The target is an ABM domain-containing protein from Actinomycetes. The site lies where a helical stretch meets a beta strand, offering a nanobody charged side chains, small hydrophobic patches and exposed backbone.

Target sequence: MFSLVVQMEVQPERRDEFLAGMAANAEASVRDEPGCLRFDVCSVEGDDNRFVLYELYTDAAAFAAHKAAPHFARWRTVAEQVLVAQVNTPGQLLVTHTAEESA

Starting nanobody: EVQLVESGGGLVQPGGSLTLSCAASGFTDDEDSMAWYRQAPGKKRELVAGIKYSGSAKYMDSVKGRFTISRDNAKNSVYLQMNSLRAEDTAVYYCARGDVYNFDSEENWGSWGQGTLVTVSS

This is the structural model for those sequences.
Amino acid sequence: MFSLVVQMEVQPERRDEFLAGMAANAEASVRDEPGCLRFDVCSVEGDDNRFVLYELYTDAAAFAAHKAAPHFARWRTVAEQVLVAQVNTPGQLLVTHTAEESA
Amino acid sequence: EVQLVESGGGLVQPGGSLTLSCAASGFTDDEDSMAWYRQAPGKKRELVAGIKYSGSAKYMDSVKGRFTISRDNAKNSVYLQMNSLRAEDTAVYYCARGDVYNFDSEENWGSWGQGTLVTVSS
């Protein structure tokens, strides 16, 4: 599986616009892309204007399809207006475990 | 890995013109920003001009009206047209590429070229 970790720095005055656009992109990615298996958006402790994304795709071709999707193009337009910068770290999922809840 | 190769530097008289080019190779399907920085001897490296994938550009005040940044996304290249050159434009010019949208943040550029020397002298 192809993994992507993204670190984003957001303009402080544009944080609400960032969250709305990113939420729409994350939802559409999982909903509309058969190859998008996970799209998490996390805050960073101690920094209100930094975020970490964890994205998981079936393979590199699925990630290429993500970048070609219309919801990604809409996200790119928002990103140019609200981000300071981002850093992408691509990789492969080597080990995964899902905790089972019992209540 | 993205590699950046600058060209077009050289010696020119005051009032002259040069065109700098920077070609990116390697993984190039990203829609990154690109920029030109320069560093004169004994000075900090400074932004000259930056350009987003959309074509939106920013210039430092001292070069506005004299320099024009442009890009050719099909060739993964950025250009800097430098006109009305002055002695204070003498520097090594560096190309940068990355997911940088606020060009004041020098530290977030992912790739840098090796630099091309521009000398403006009589």
């Amino acid at each position: 599986m192809f993994s992507l970790v993204v670190q984003m720095e957001v303009q402080p005055e544009r944080r609400d616009e960032f969250l709305a656009g990113m939420a729409a992109n994350a939802e559409a990615s999982v909903r509309d892309e058969p190859g998008c298996l996970r799209f998490d958006v996390c805050s960073v402790e101690g920094d209100d204007n930094r975020f970490v994304l964890y994205e998981l795709y079936t393979d590199a071709a699925a990630f290429a399809a993500h970048k070609a999707a219309p919801h990604f193009a809409r996200w790119r337009t928002v990103a140019e207006q609200v981000l300071v910068a981002q850093v992408n770290t691509p990789g492969q999922l080597l080990v995964t475990h899902t905790a089972e809840e019992s209540a | 890995e993205v590699q950046l190769v600058e060209s077009g530097g050289g010696l020119v008289q005051p009032g002259g013109s040069l065109t700098l080019s920077c070609a990116a190779s390697g993984f190039t399907d990203d829609e990154d920003s690109m920029a030109w920085y320069r560093q004169a001897p004994g000075k900090k490296r400074e932004l000259v001009a930056g350009i987003k994938y959309s074509g939106s550009a920013k210039y430092m005040d001292s070069v506005k009206g004299r320099f024009t940044i442009s890009r050719d996304n099909a060739k993964n290249s950025v250009y800097l047209q430098m006109n009305s050159l002055r002695a204070e434009d003498t520097a090594v010019y560096y190309c940068a590429r990355g997911d940088v949208y606020n060009f004041d943040s020098e530290e977030n550029w992912g790739s840098w070229g090796q630099g091309t020397l521009v000398t403006v002298s009589s």

All structures here, and every gain, loss or tie in binding, are computed estimates rather than measurements. Numbering is sequential along each chain and follows no antibody scheme.

In the starting design, D29 and E31 of CDR1 form salt bridges with target K67 and R76 respectively, while K52 and S54 of CDR2 hydrogen-bond to target E80. CDR3 pairs backbone to backbone with the target strand, D99 with target Q86, and Y101 and N102 with target V84. Binder N108 rests on target A85. Each mutant is made from, and compared with, the best design so far, called the incumbent.

The first mutant changes E to Y at position 31 in CDR1 and V to I at position 100 in CDR3, and its predicted affinity stands below the incumbent's. Binder E31 lies against target R76 and pairs with its charge, whereas V100 only grazes target V84 and A85. Tyrosine cannot keep the salt bridge, but the mutant has no reliable pose, and either mutation could be responsible.

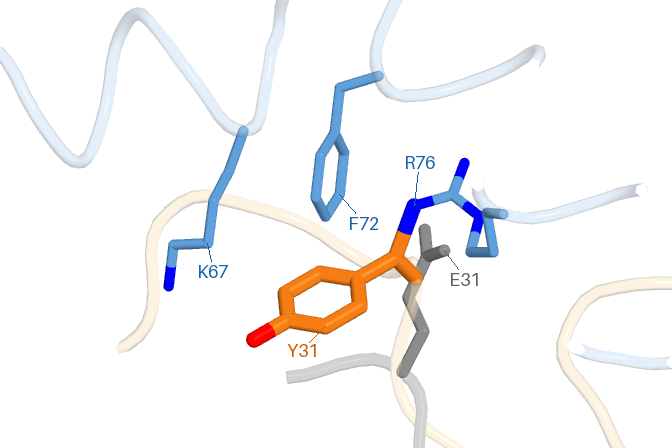
E to Y at position 31, with the old side chain in gray, the new one in orange and target K67, F72 and R76 in blue. Each close-up shows one of several predicted models, with close polar atoms joined by dashes; the discussion ignores those that don't recur across predictions.

With K to R at position 52 and S to T at position 54, both in CDR2, the predicted strength of binding shrinks. In the incumbent, K52 leans on target E80 and hydrogen-bonds to its backbone, and S54 bonds to the same glutamate. Both replacements keep the general chemistry but add bulk, which may fit poorly here, although the mutant cannot be placed well enough to check.

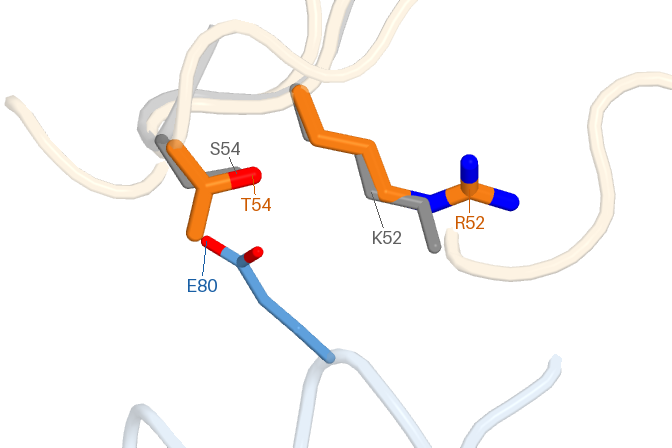
K to R at position 52 and S to T at position 54, laid onto the incumbent's pose beside target E80.

There is reason to expect that S to T at position 54 alone makes binding weaker. Threonine still has a hydroxyl to offer target E80, so its extra methyl group may hinder the orientation that serine adopts. No dependable pose confirms this, but the mutation is unfavorable even without a change at position 52.

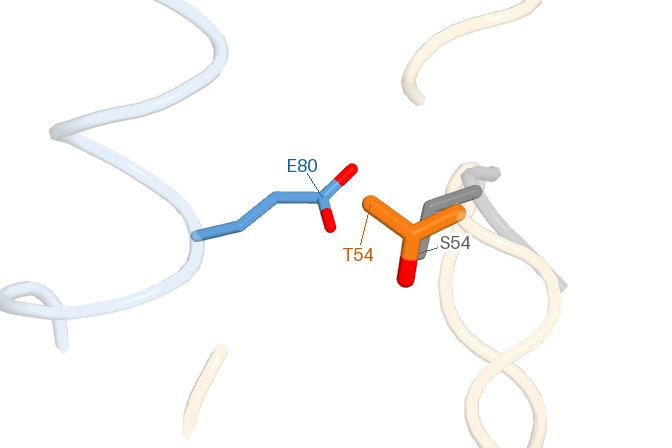
S to T at position 54, overlaid on the incumbent's pose near target E80.

When E to D at position 31 is modeled, the stability of the complex is essentially unaffected. The shorter acid keeps the salt bridge with target R76 and adds one with target K67, but no longer lies against the arginine. The gain and the loss plausibly cancel, and the starting design remains the incumbent.

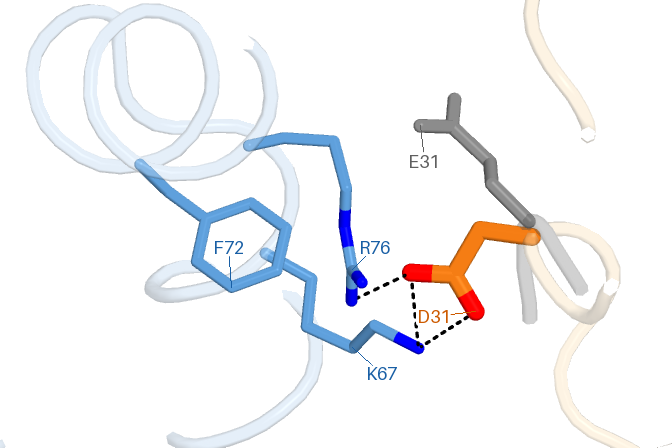
E to D at position 31, with target K67, F72 and R76.

The next mutant combines E to F at position 31 with N to L at position 108 in CDR3. It is predicted to bind more strongly than the incumbent. Binder F31 gives up the salt bridge and settles against target F72, W75, R76 and A79, while binder Y53 also comes to rest on R76. L108 only brushes target V84 and A85, where the asparagine sat against A85. The ring's broader cover of the helix is an appealing explanation, though neither mutation is tested alone. Both are carried forward.

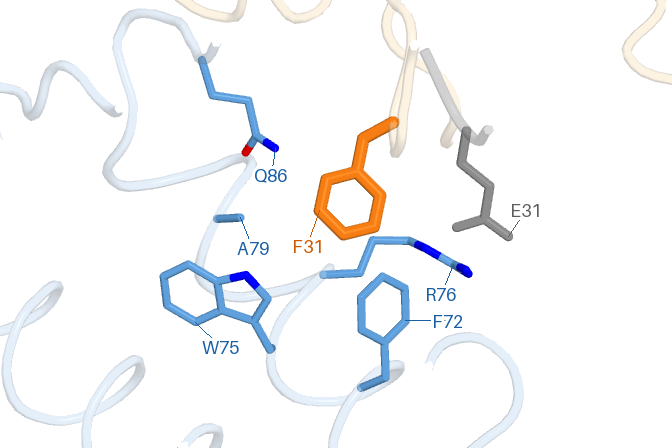
E to F at position 31, with target F72, W75, R76, A79 and Q86.

After Y to F at position 53 in CDR2 and L to G at position 108, predicted binding is reduced. The first mutation removes the hydroxyl from a ring that touches target R76. The second removes a side chain near target V84 and A85 and may loosen CDR3. Without a trustworthy pose, the contacts cannot say which matters.

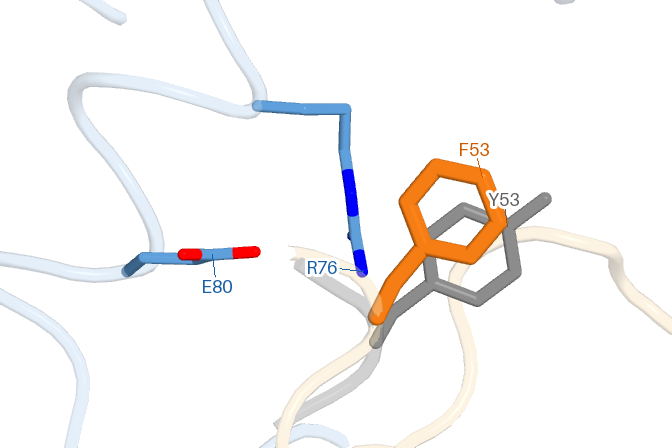
Y to F at position 53, with target R76 and E80.

Computed affinity after D to E at position 99 in CDR3 stands above the incumbent's. The aspartate lies against target Q86 and pairs with its backbone. Glutamate keeps those contacts and adds a salt bridge with target R76 and hydrogen bonds to target Q86 and N88, probably because its extra methylene brings the carboxylate within reach. The pose also shifts: binder Y101 gains a hydrogen bond to target R76, while binder F31 leaves target W75 and binder Y53 leaves R76. E99 joins the incumbent.

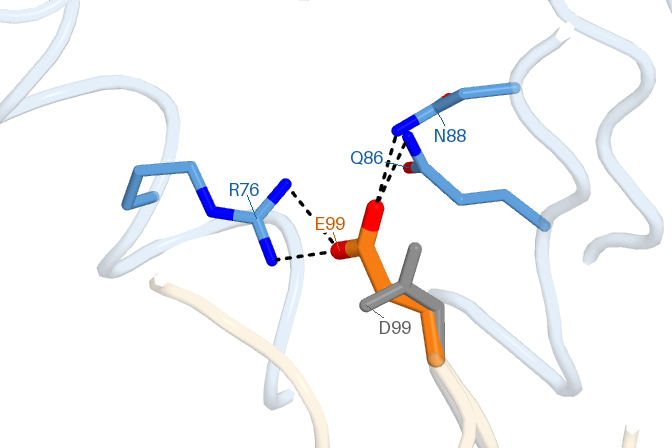
D to E at position 99, with target R76, Q86 and N88.

For the mutant with K to L at position 52 and N to D at position 102 in CDR3, the modeled strength of binding grows. Binder L52 still rests on target E80 but loses the lysine's hydrogen bond to its backbone. D102 keeps the asparagine's packing and backbone bond with target V84. The contacts do not explain the gain, though leucine may be less costly than lysine to shield from water. Both mutations are kept.

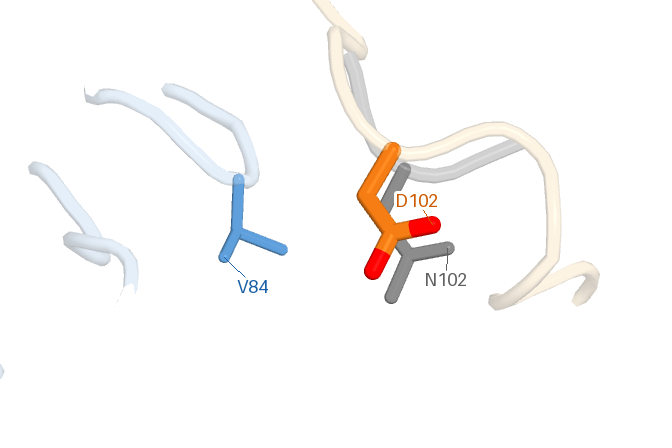
N to D at position 102, with target V84.

Changing Y to P at position 101 in CDR3 is expected to make binding far weaker. The tyrosine spans the site, hydrogen-bonding to target R76, lying across target E80, L83 and V84, and pairing with the V84 backbone. Proline has no aromatic ring, hydroxyl or backbone NH, and it suits strand pairing poorly. Any of these could contribute, as the mutant yields no credible pose.

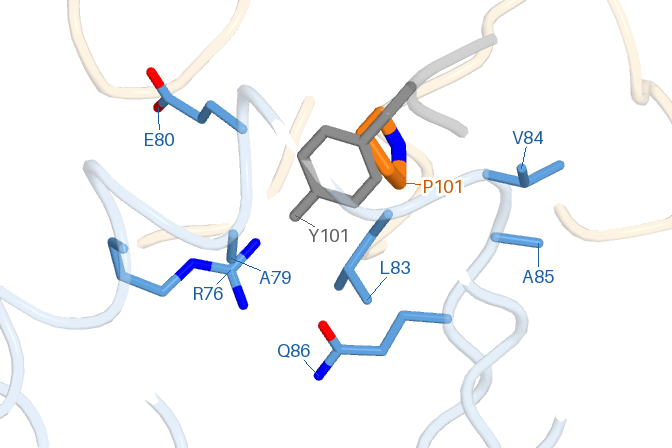
Y to P at position 101, with target residues including R76, E80, L83 and V84.

When F to H at position 31 and S to R at position 54 are modeled together, the complex is greatly destabilized. Binder F31 by now touches target K67, F72 and R76. Histidine keeps F72 and R76, adding a backbone hydrogen bond with the latter, but loses K67. Binder R54 replaces the serine's hydrogen bonds to target E80 with a salt bridge. The new polar contacts apparently do not make up for a less hydrophobic ring, a much bulkier residue at 54, or both.

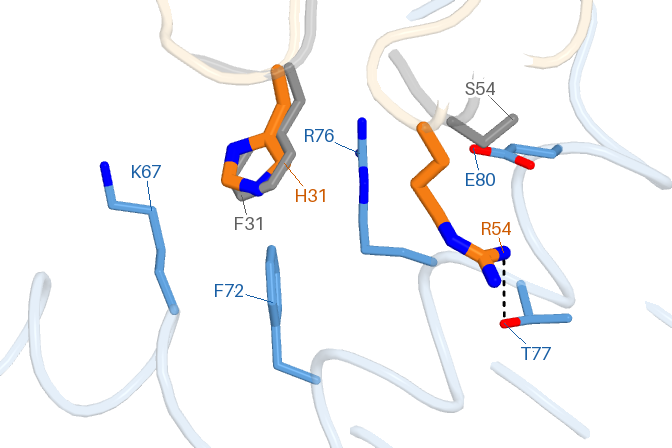
F to H at position 31 and S to R at position 54, with target K67, F72, R76, T77 and E80.

Another mutant changes S to R at position 105 in CDR3 and is predicted to bind more strongly than the incumbent. Serine has no lasting contact with the target, whereas arginine lies along target V84 and forms a salt bridge with target E9. It also comes near the like charge of target R50, and binder S54 loses its backbone hydrogen bond with target E80. The added reach across the strands seems to outweigh these costs, and R105 is carried forward.

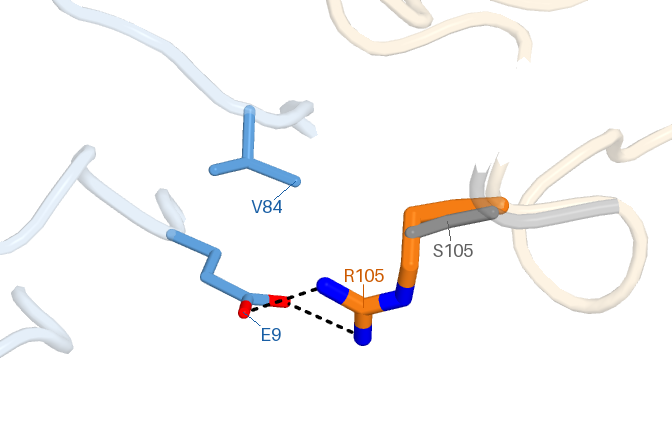
S to R at position 105, with target E9 and V84.

Binding after Y to W at position 101 and R to E at position 105 is sharply reduced in the prediction, and no reliable pose emerges. Tryptophan is larger than tyrosine and has no hydroxyl to offer target R76. Glutamate puts a negative charge where arginine pairs with target E9. Both are plausible liabilities, but their shares cannot be separated.

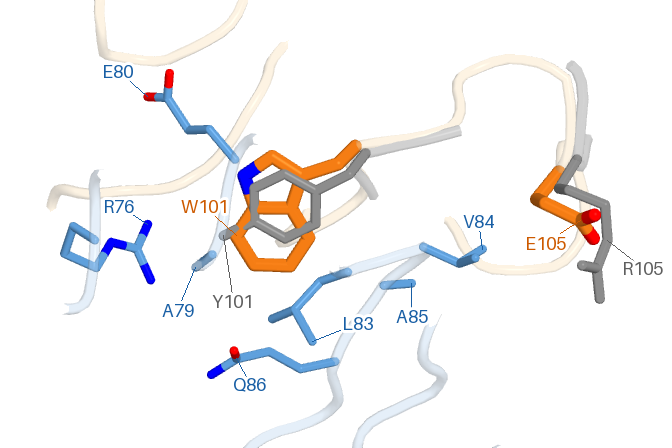
Y to W at position 101 and R to E at position 105, with target residues including R76, E80, L83 and V84.

With F to W at position 31 and S to A at position 54, predicted affinity falls below the incumbent's. Tryptophan covers target K67, F72 and R76 as phenylalanine does, so the larger ring finds no new partner. Alanine loses the serine's hydrogen bond and scarcely reaches target E80, and binder E99 loses its bond to target N88. The missing hydroxyl is a reasonable suspect, though tryptophan may also play a part.

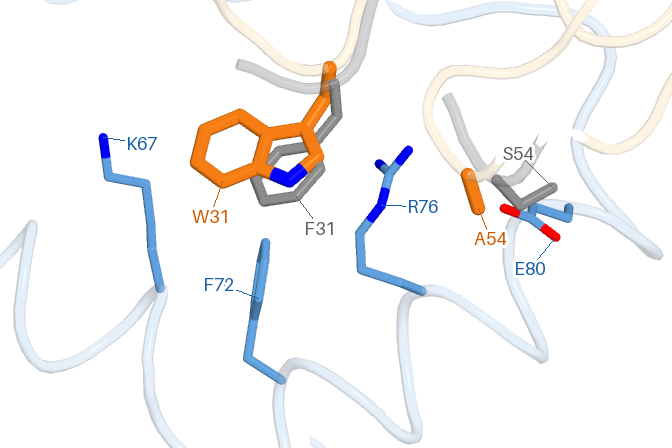
F to W at position 31 and S to A at position 54, with target K67, F72, R76 and E80.

For L to P at position 108, the computed strength of binding shrinks greatly. The incumbent's leucine now sits against target A85, while proline makes no steady contact and the pose shifts. Binder D30 loses a salt bridge with target K67, and binder F31 comes away from target K67 and F72. In exchange, binder D32 and Y53 engage target R76, and binder S54 regains its backbone bond with target E80. Proline probably reshapes CDR3, with effects that extend as far as CDR1.

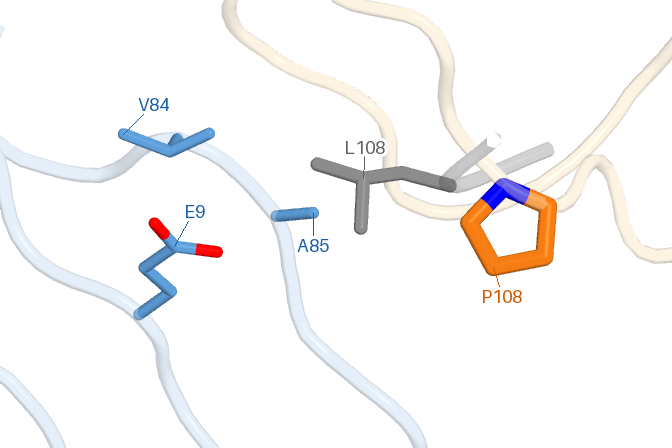
L to P at position 108, with target E9, V84 and A85.

There is reason to expect that R to N at position 105 weakens binding. The salt bridge with target E9 and the packing against target V84 both disappear, and asparagine finds no stable partner. Like the original serine, it seems too short for this gap, and it has no charge to attract the glutamate.

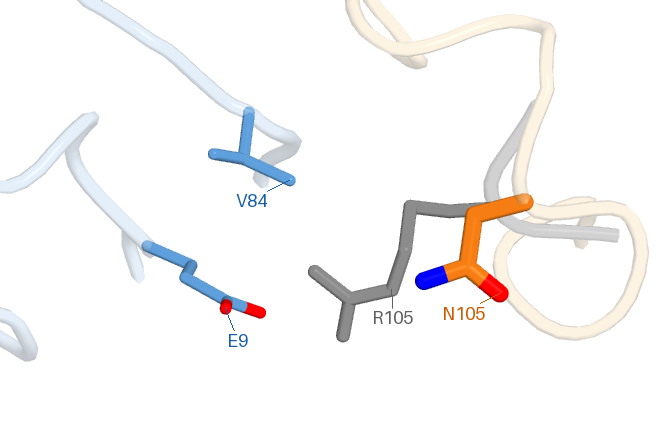
R to N at position 105, with target E9 and V84.

When Y to L at position 101 is modeled, the complex is strongly destabilized. Leucine preserves the contacts with target E80, L83 and V84, including the backbone pairing, but loses the hydrogen bond to target R76. This suggests that hydrophobic contact alone is insufficient here, and that the tyrosine's hydroxyl, its flat ring or both are important.

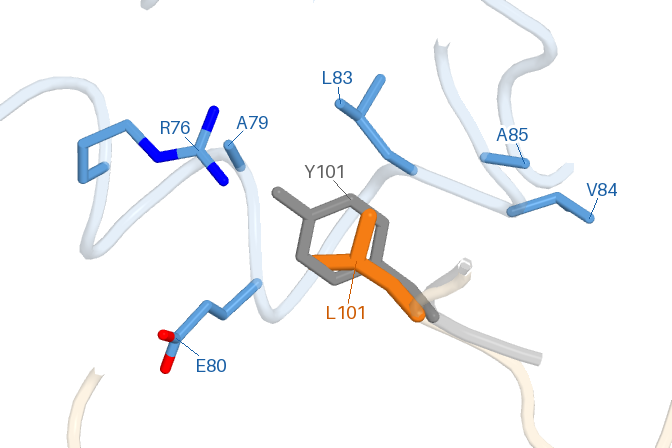
Y to L at position 101, with target R76, A79, E80, L83, V84 and A85.

A mutant pairing Y to L at position 101 with R to Y at position 105 is predicted to bind far more weakly than the incumbent. Binder L101 again lacks the bond to target R76, and here it also stops packing against target V84, although the backbone pairing survives. Binder Y105 touches V84 but cannot form the salt bridge with target E9. Since L101 alone is very costly, the result mainly shows that an aromatic residue at 105 does not rescue it.

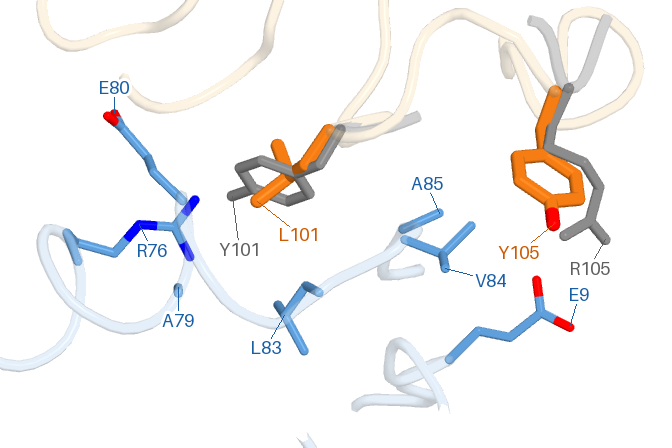
Y to L at position 101 and R to Y at position 105, with target residues including E9, R76, E80, L83 and V84.

After D to Q at position 29 in CDR1 and L to H at position 52, predicted binding is about unchanged. Binder D29, which starts out paired with target K67, now only skims target N88, and glutamine does the same. Histidine rests on target E80 as leucine does, and binder Y101 picks up a contact with target A79. The similar contacts fit the tie, and neither mutation is adopted.

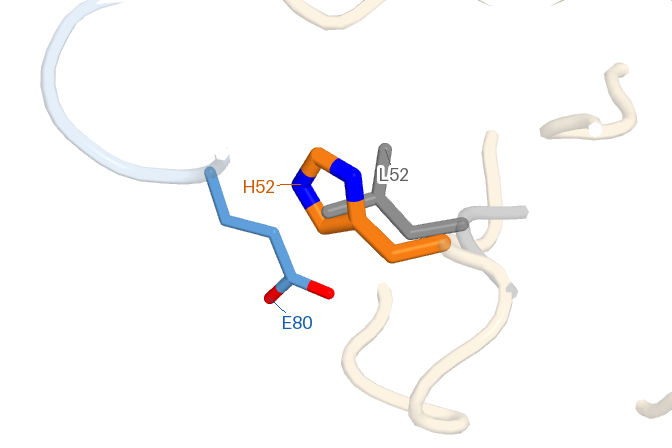
L to H at position 52, with target E80.

The best design overall is therefore the incumbent carrying F31, L52, E99, D102, R105 and L108. It is predicted to bind far better than the start, and its interface is modeled with confidence.

Final nanobody: EVQLVESGGGLVQPGGSLTLSCAASGFTDDFDSMAWYRQAPGKKRELVAGILYSGSAKYMDSVKGRFTISRDNAKNSVYLQMNSLRAEDTAVYYCARGEVYDFDREELWGSWGQGTLVTVSS

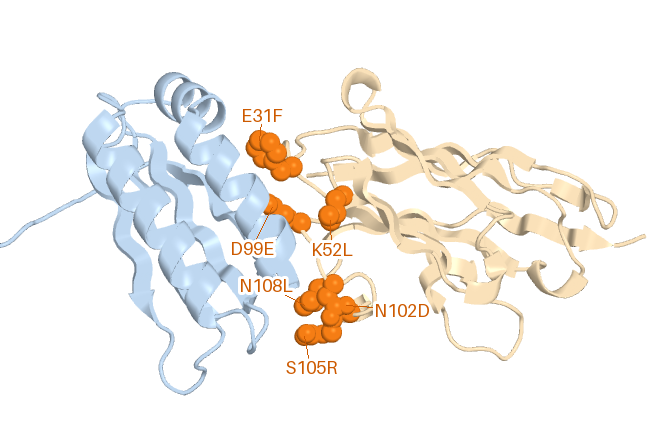
The whole final complex, with the target in pale blue, the binder in pale orange and the side chains that differ from the start as orange spheres.

The predictions favor a binder whose CDR3 pairs with the backbone of target V84 and Q86 while its side chains reach outward. The clearest preferences lie in that loop: glutamate at 99, long enough to engage target R76, Q86 and N88; tyrosine at 101, covering target E80, L83 and V84 while bonding to R76; and arginine at 105, reaching target E9. Aspartate at 102 and leucine at 108 sit well against target V84 and A85 respectively, though each enters alongside another mutation.

On the helical side, the predictions favor a small hydrogen-bonding serine at 54 and a side chain at 52, such as leucine, that lies against target E80. Phenylalanine at 31 suits the patch formed by target K67, F72 and R76, with binder D30 supplying a countercharge for K67. The support for F31 and L52 also comes only from paired mutations.

The changes to avoid are proline at 101 or 108, leucine at 101, threonine at 54 and a short neutral residue at 105. Arginine or alanine at 54, tryptophan at 101, an acid at 105 and other rings at 31 also appear in mutants with weaker predicted binding, but always with a second mutation, so the case against them is less certain.